A protein surface that mixes acids, bases and amides, with little hydrophobic area, is awkward to bind: each polar group stripped of water needs a new partner. The bacterial HTH-type transcriptional regulator NsrR presents such a site, spread over helices and loops, to an antibody Fv.

Target sequence: MHLTSYTDYALRTLIYLGTQKNDNTLARIKEISEIYKVSTNHMSKVVYELGQIGLISTVRGKNGGIKLAKDPADINIGAVVRKTENLHIVECFDKENNMCIISPACNLKFTLNKALQAYLSVLDQYTLADVISNSDELLDIFRSHDRQV

Starting design: VH: DVQLQESGPSLVKPSQTLSLTCSVTGDSVSDNFWSWIRKFPGNRLEYMGYVKPDGRTFYNPSLKSRISITRDTSKNQYYLDLNSVTTEDTATYYCANRALDYWGQGTLVTVSA VL: DIVLTQSPATLSVTPGNSVSLSCRASQSSTDNFHWYQQKSHESPRLLIKYVDVLESGIPSRFSGSGSGTDFTLSINSVETEDFGMYFCQQVRKGLYTFGGGTKLEIK

The predicted pose of the binder on its target:
């Protein structure tokens, strides 16, 4: 099972921003793109959508950038994934596009929903603060990649 | 499924330490965030603190000098110690995971002379 | 220093009617906001997480809404099993805070 590219880079962007020790420090899309080796166009879309769901703030202008809109301890990982991920893991879960003729009686649908709820339940135990609890180590990694560029 | 059970004394004298045990089944105490919550006679809930998977703790600032949360991974238990209790510490004490979706049954602890 | 103020303190309702319970935060809130039910002689039970996400196994007559400082738990067509205490809870800047509760009782 793979996270979508959006969810993957959304979480990575939040991790990067969460390791910034100074709350007034703004990050640039280009620097995040270079660290994670993803196109600036792709990262711009991720950043735009994170702003739309209220997890980051954008400051426009010459000295602008992005930062977390919330304390890392207040950003729940399960909540983020619910907002960024497609949780219709089979056609039967997609009520608008359900082409499965056995959907009303499908034991597989119930089993897969149970697995999905277990997956989300684990993520609900964690905040961004917990994921970045090793922030000094993460920051050193980010600094070494920044110097290579 | 995860189950939590509180145990310990139901009566503690003022100035003593209140000590409770939470027994965990269905999960490893080292793999999750485990908390203590209490409910006072007037139905007020207070989140007391939690222990992280790495063993470090967070305590409600209102309790900071009196509270200790520890664990024993070999027994799959975690513990509350609340020092220097007064009658104002009379409450029902619950163990729960930090996200508060699994709760123990609660145990009433009365602090009186 | 978040204070969560629940109103009303007590709400009497005839089964079958719908109700709304209010929770007001003293400072602008986050979406790390949840609702719990506690019936007599039972432990608290999570109903709604992240403002509006229904917990698994909770009947669909329960719903949550709100933003900023104002949050609402709605119960559509109250059933006799729904009577008891309801608490809101928030995490802000890592601090876990409960509201004072609303007692839902039969009219």

Numbering runs sequentially along each chain and follows no antibody scheme. All structures, and all verdicts on whether a change strengthens, weakens or preserves binding, are computed rather than measured.

The first mutant is heavy-chain R98K, in CDR-H3. The arginine forms a salt bridge with target D130 and a hydrogen bond to the backbone of target Q125. Following R98K, the binder is predicted to bind about as tightly as the starting design. Lysine keeps both interactions, which probably explains the tolerance. Contacts also appear from heavy-chain A99 and D101, but the starting design remains the running best.

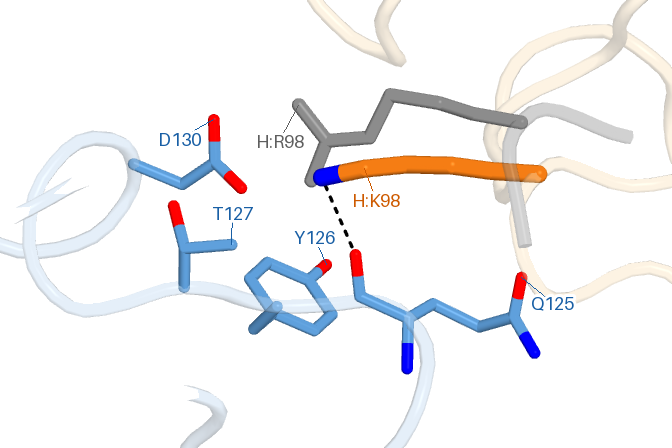
Heavy-chain R98K, with the old side chain gray, the new one orange, and target Q125, Y126, T127 and D130 blue. These views use one predicted model apiece and draw its polar contacts as dashes; the discussion ignores those that don't recur across predictions.

Heavy-chain N32A/R98G changes the same arginine along with a CDR-H1 asparagine that only grazes target Q125. Modeling suggests that the binder loses much of its affinity. No reliable bound structure emerges. Glycine cannot bridge to target D130, a plausible cause, though the two changes are not separated.

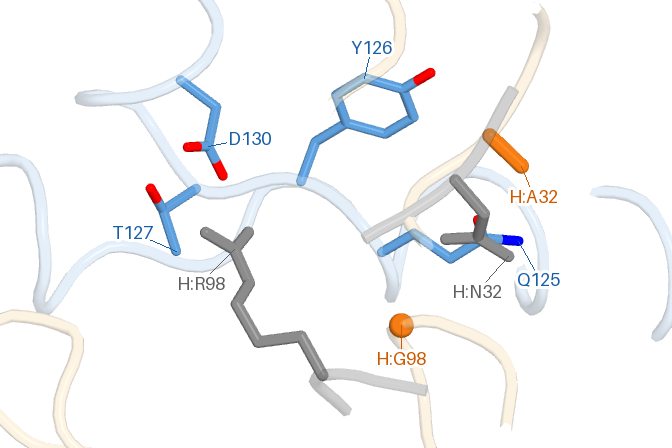
Heavy-chain N32A/R98G beside target Q125, Y126, T127 and D130.

Light-chain K49E/K93N replaces two lysines. Framework K49 pairs with target D124 while lying near the like-charged target R82, and K93, in CDR-L3, hydrogen-bonds through its backbone to target D74. The prediction for this mutant: a large loss in affinity. Its placement is uncertain, but repulsion between the glutamate and target D124 may outweigh any attraction to target R82.

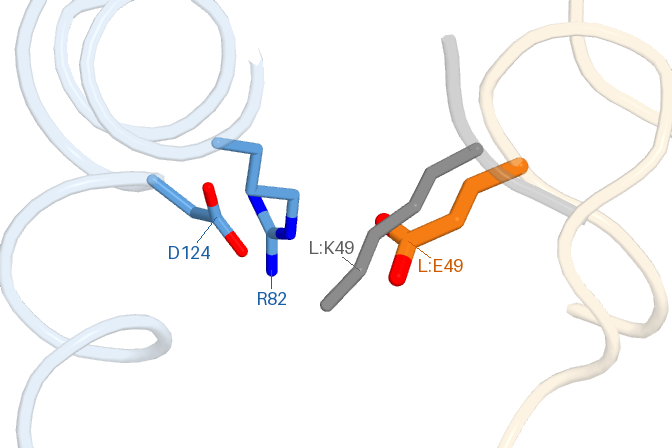
Light-chain K49E with target R82 and D124.

Light-chain Y50F/G94D alters a CDR-L2 tyrosine that lies against target N76, A79 and D124, hydrogen-bonding to N76 and D124, and a CDR-L3 glycine whose backbone bonds to target D74. Once both changes are made, binding is expected to increase, and this becomes the running best. Phenylalanine keeps the packing without the hydrogen bonds, and the aspartate finds no lasting partner. The backbones of heavy-chain R98 and A99 now bond to target Q125, while heavy-chain N97 lets go. The Fv may settle better overall, but neither change can take sole credit.

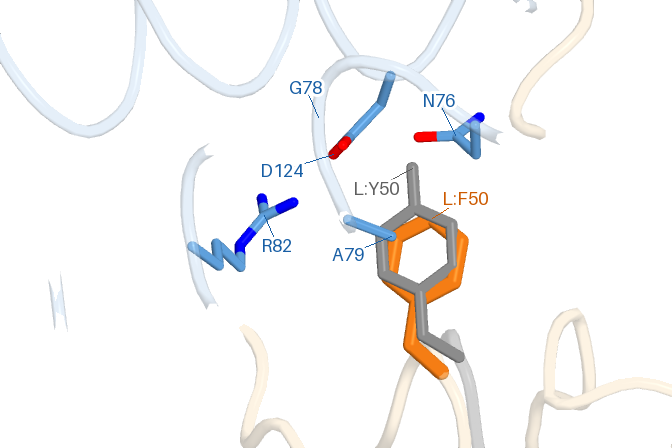
Light-chain Y50F among target N76, G78, A79, R82 and D124.

Next comes heavy-chain F33G/D101T. The CDR-H1 phenylalanine rests on target Q125, Y126 and D130, and the CDR-H3 aspartate hydrogen-bonds to target S121. In this mutant, the predicted hold on the target is far weaker. Neither new residue keeps a stable contact, and the backbones of heavy-chain R98 and A99 release target Q125. A new salt bridge from heavy-chain K52 to target D130 apparently cannot compensate.

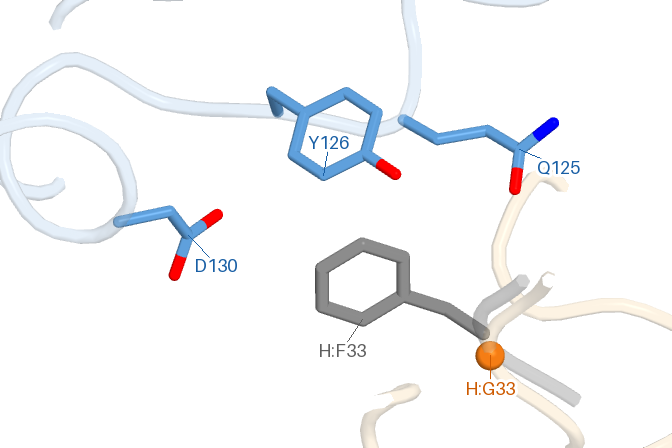
Heavy-chain F33G with target Q125, Y126 and D130.

Light-chain T30S/K93G trims a CDR-L1 threonine that touches target D74 and a lysine that leans on target D71 while its backbone bonds to target D74. Following these changes, the binder is predicted to bind about as tightly as the running best, which stays in place. Both packing contacts disappear, but glycine preserves the hydrogen bond, suggesting that the lysine's side chain is dispensable here.

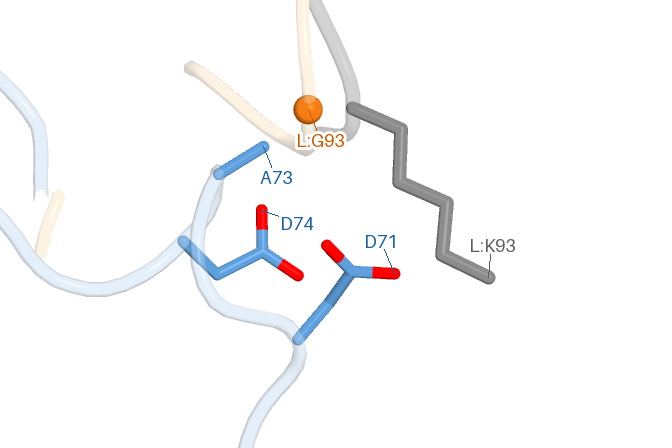
Light-chain K93G near target D71, A73 and D74.

Heavy-chain R98N/light-chain K93H revisits the arginine that engages target Q125 and D130 and the lysine beside target D71 and D74. Modeling suggests a steep drop in affinity, with no dependable picture of the complex. Asparagine is short and neutral, so a missing salt bridge is a likely reason, although the histidine may contribute.

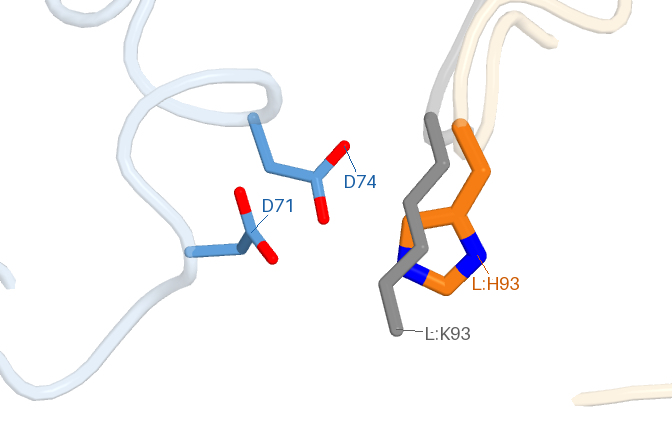
Light-chain K93H, laid onto the earlier design's pose, with target D71 and D74.

Heavy-chain F33S/K52T changes the ring lying over target Q125, Y126 and D130, plus a CDR-H2 lysine that just brushes target D130. The computed verdict: a large loss in affinity. Serine hardly reaches the target, threonine makes no persistent contact, and the CDR-H3 backbone again releases target Q125. New polar contacts from heavy-chain D31, N32 and R56 seem a poor substitute for the ring's packing.

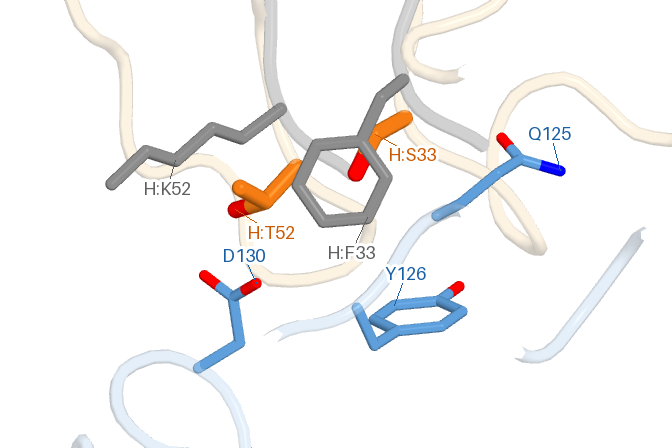
Heavy-chain F33S/K52T beside target Q125, Y126 and D130.

Light-chain T30H is a single change to the threonine touching target D74. With histidine there, binding is expected to stay roughly level, and the running best keeps its threonine. The imidazole rests against target K70 instead, apparently trading one contact for another of similar worth.

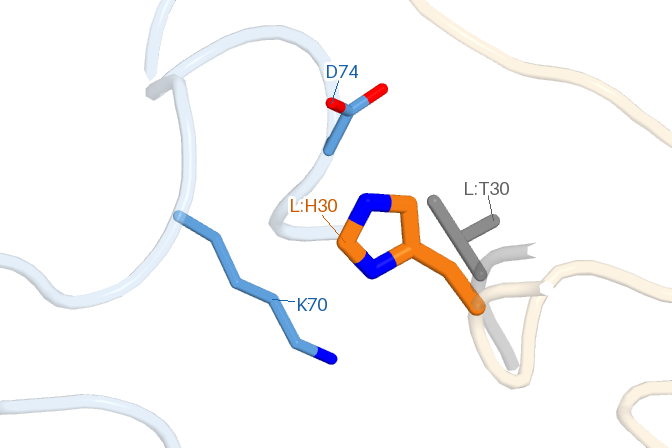
Light-chain T30H with target K70 and D74.

Light-chain T30Y puts a different ring in place of that threonine beside target D74. In this mutant, the modeled hold on the target is stronger, making it the running best. Tyrosine lies against both target K70 and D74, and light-chain R92 gains a salt bridge to target D74, although light-chain S56 leaves target Q117. The larger ring probably helps by spanning two residues that threonine and histidine reach only singly.

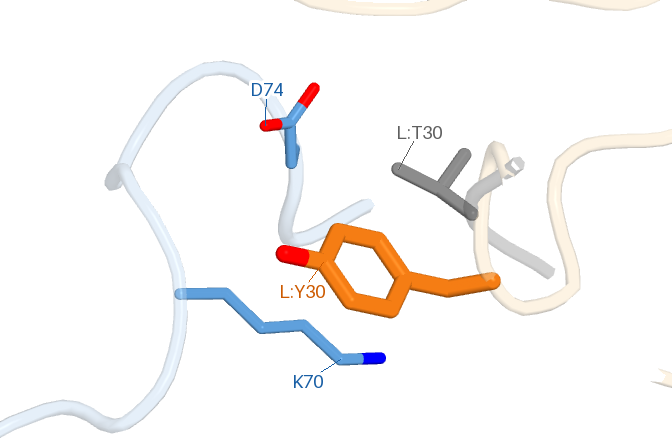
Light-chain T30Y with target K70 and D74.

Heavy-chain D31V/N32D changes two CDR-H1 residues that skim target Y126 and Q125, respectively. Following these changes, the binder is predicted to bind less tightly. The new residues touch the target just as lightly, so the contacts do not explain the loss.

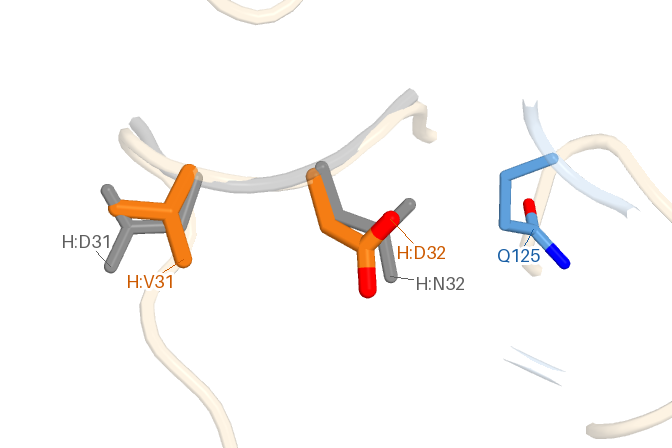
Heavy-chain D31V/N32D near target Q125.

Heavy-chain F33T/light-chain R92H replaces the ring on target Q125, Y126 and D130 and the CDR-L3 arginine paired with target D74. Modeling suggests that affinity falls sharply, and it yields no trustworthy pose. Threonine covers less surface and histidine is mostly uncharged, so both ends of the interface may suffer.

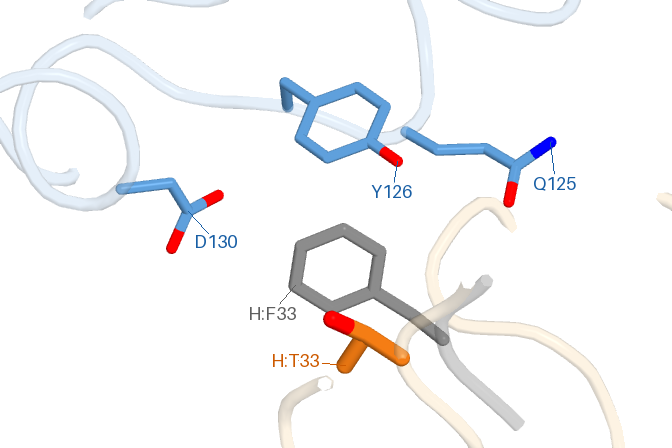
Heavy-chain F33T with target Q125, Y126 and D130.

Heavy-chain F33A/light-chain R92Q changes the same ring and the same partner of target D74. The predicted result: a large loss in affinity. The bound arrangement is again unresolved. Presumably a methyl group cannot match the ring's packing, nor an amide the salt bridge, but their shares of the loss are unknown.

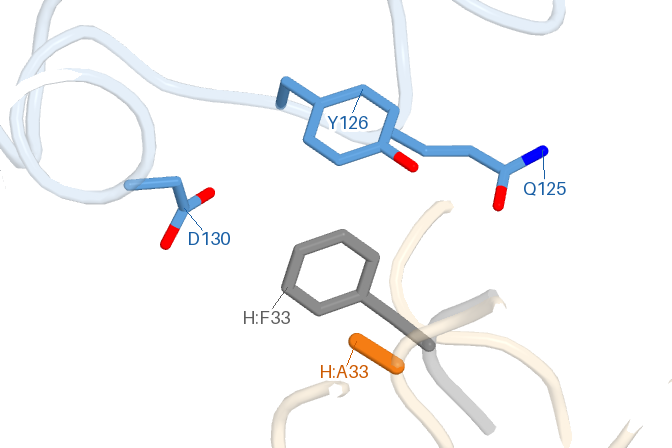
Heavy-chain F33A beside target Q125, Y126 and D130.

Heavy-chain D31S/R98Y alters the aspartate at the edge of target Y126 and the arginine holding target Q125 and D130. Once these changes are made, binding is expected to fall far below the running best. No convincing complex is found. Tyrosine offers bulk without charge, and the result fits a need for a cation opposite target D130.

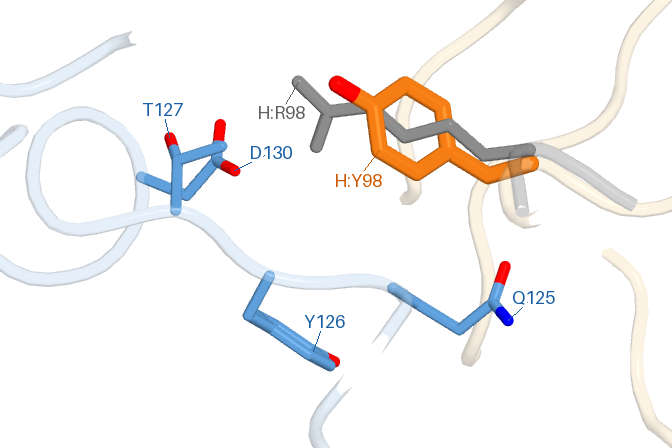
Heavy-chain R98Y, laid onto the earlier design's pose, with target Q125, Y126, T127 and D130.

Light-chain D31E/F33L lies in CDR-L1, where the aspartate pairs with target K83 and the phenylalanine has no consistent target contact. In this mutant, the predicted hold on the target is stronger, and both changes are kept. Glutamate pairs with target K70 instead, and light-chain N32 gains a hydrogen bond to the backbone of target D74. Leucine makes no stable contact either. The longer acid, a reshaped loop, or both could be responsible.

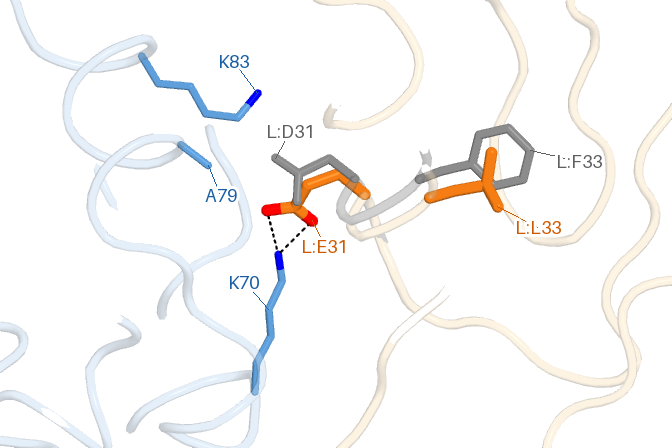
Light-chain D31E/F33L with target K70, A79 and K83.

The overall best design carries light-chain T30Y/D31E/F33L/Y50F/G94D and an unchanged heavy chain. It is predicted to bind far better than the start, with a confidently modeled interface.

Final design: VH: DVQLQESGPSLVKPSQTLSLTCSVTGDSVSDNFWSWIRKFPGNRLEYMGYVKPDGRTFYNPSLKSRISITRDTSKNQYYLDLNSVTTEDTATYYCANRALDYWGQGTLVTVSA VL: DIVLTQSPATLSVTPGNSVSLSCRASQSSYENLHWYQQKSHESPRLLIKFVDVLESGIPSRFSGSGSGTDFTLSINSVETEDFGMYFCQQVRKDLYTFGGGTKLEIK

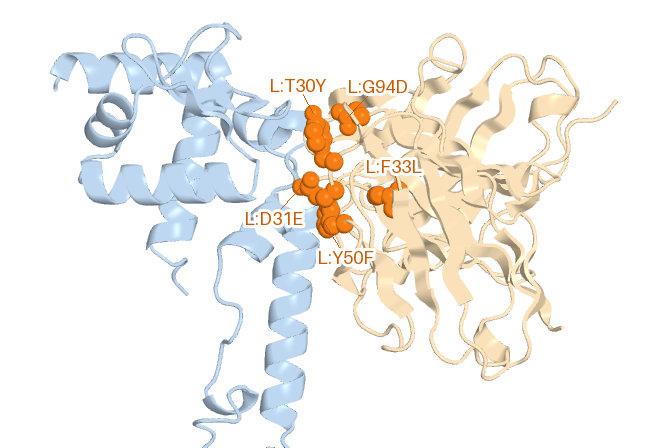
The whole final complex, with the target pale blue, the binder pale orange, and side chains that differ from the start as orange spheres.

On the heavy chain, the predictions favor a long, positive side chain at position 98, arginine or lysine, facing target D130. They also favor phenylalanine at heavy-chain 33 over target Q125 and Y126, and a CDR-H3 that hydrogen-bonds to target Q125 and S121.

On the light chain, they favor an aromatic ring at 50 against target N76, A79 and D124, with no need for a hydroxyl, and K49 paired with target D124. Around target K70 and D74, the preferred light-chain set is tyrosine at 30, glutamate at 31, arginine at 92 and a backbone hydrogen bond from 93.

The changes to avoid are small residues at heavy-chain 33, neutral ones at heavy-chain 98 or light-chain 92, and an acid at light-chain 49, though each warning rests on paired changes. Overall, the predictions favor preserving the heavy-chain contacts and refining the fit of the light-chain loops.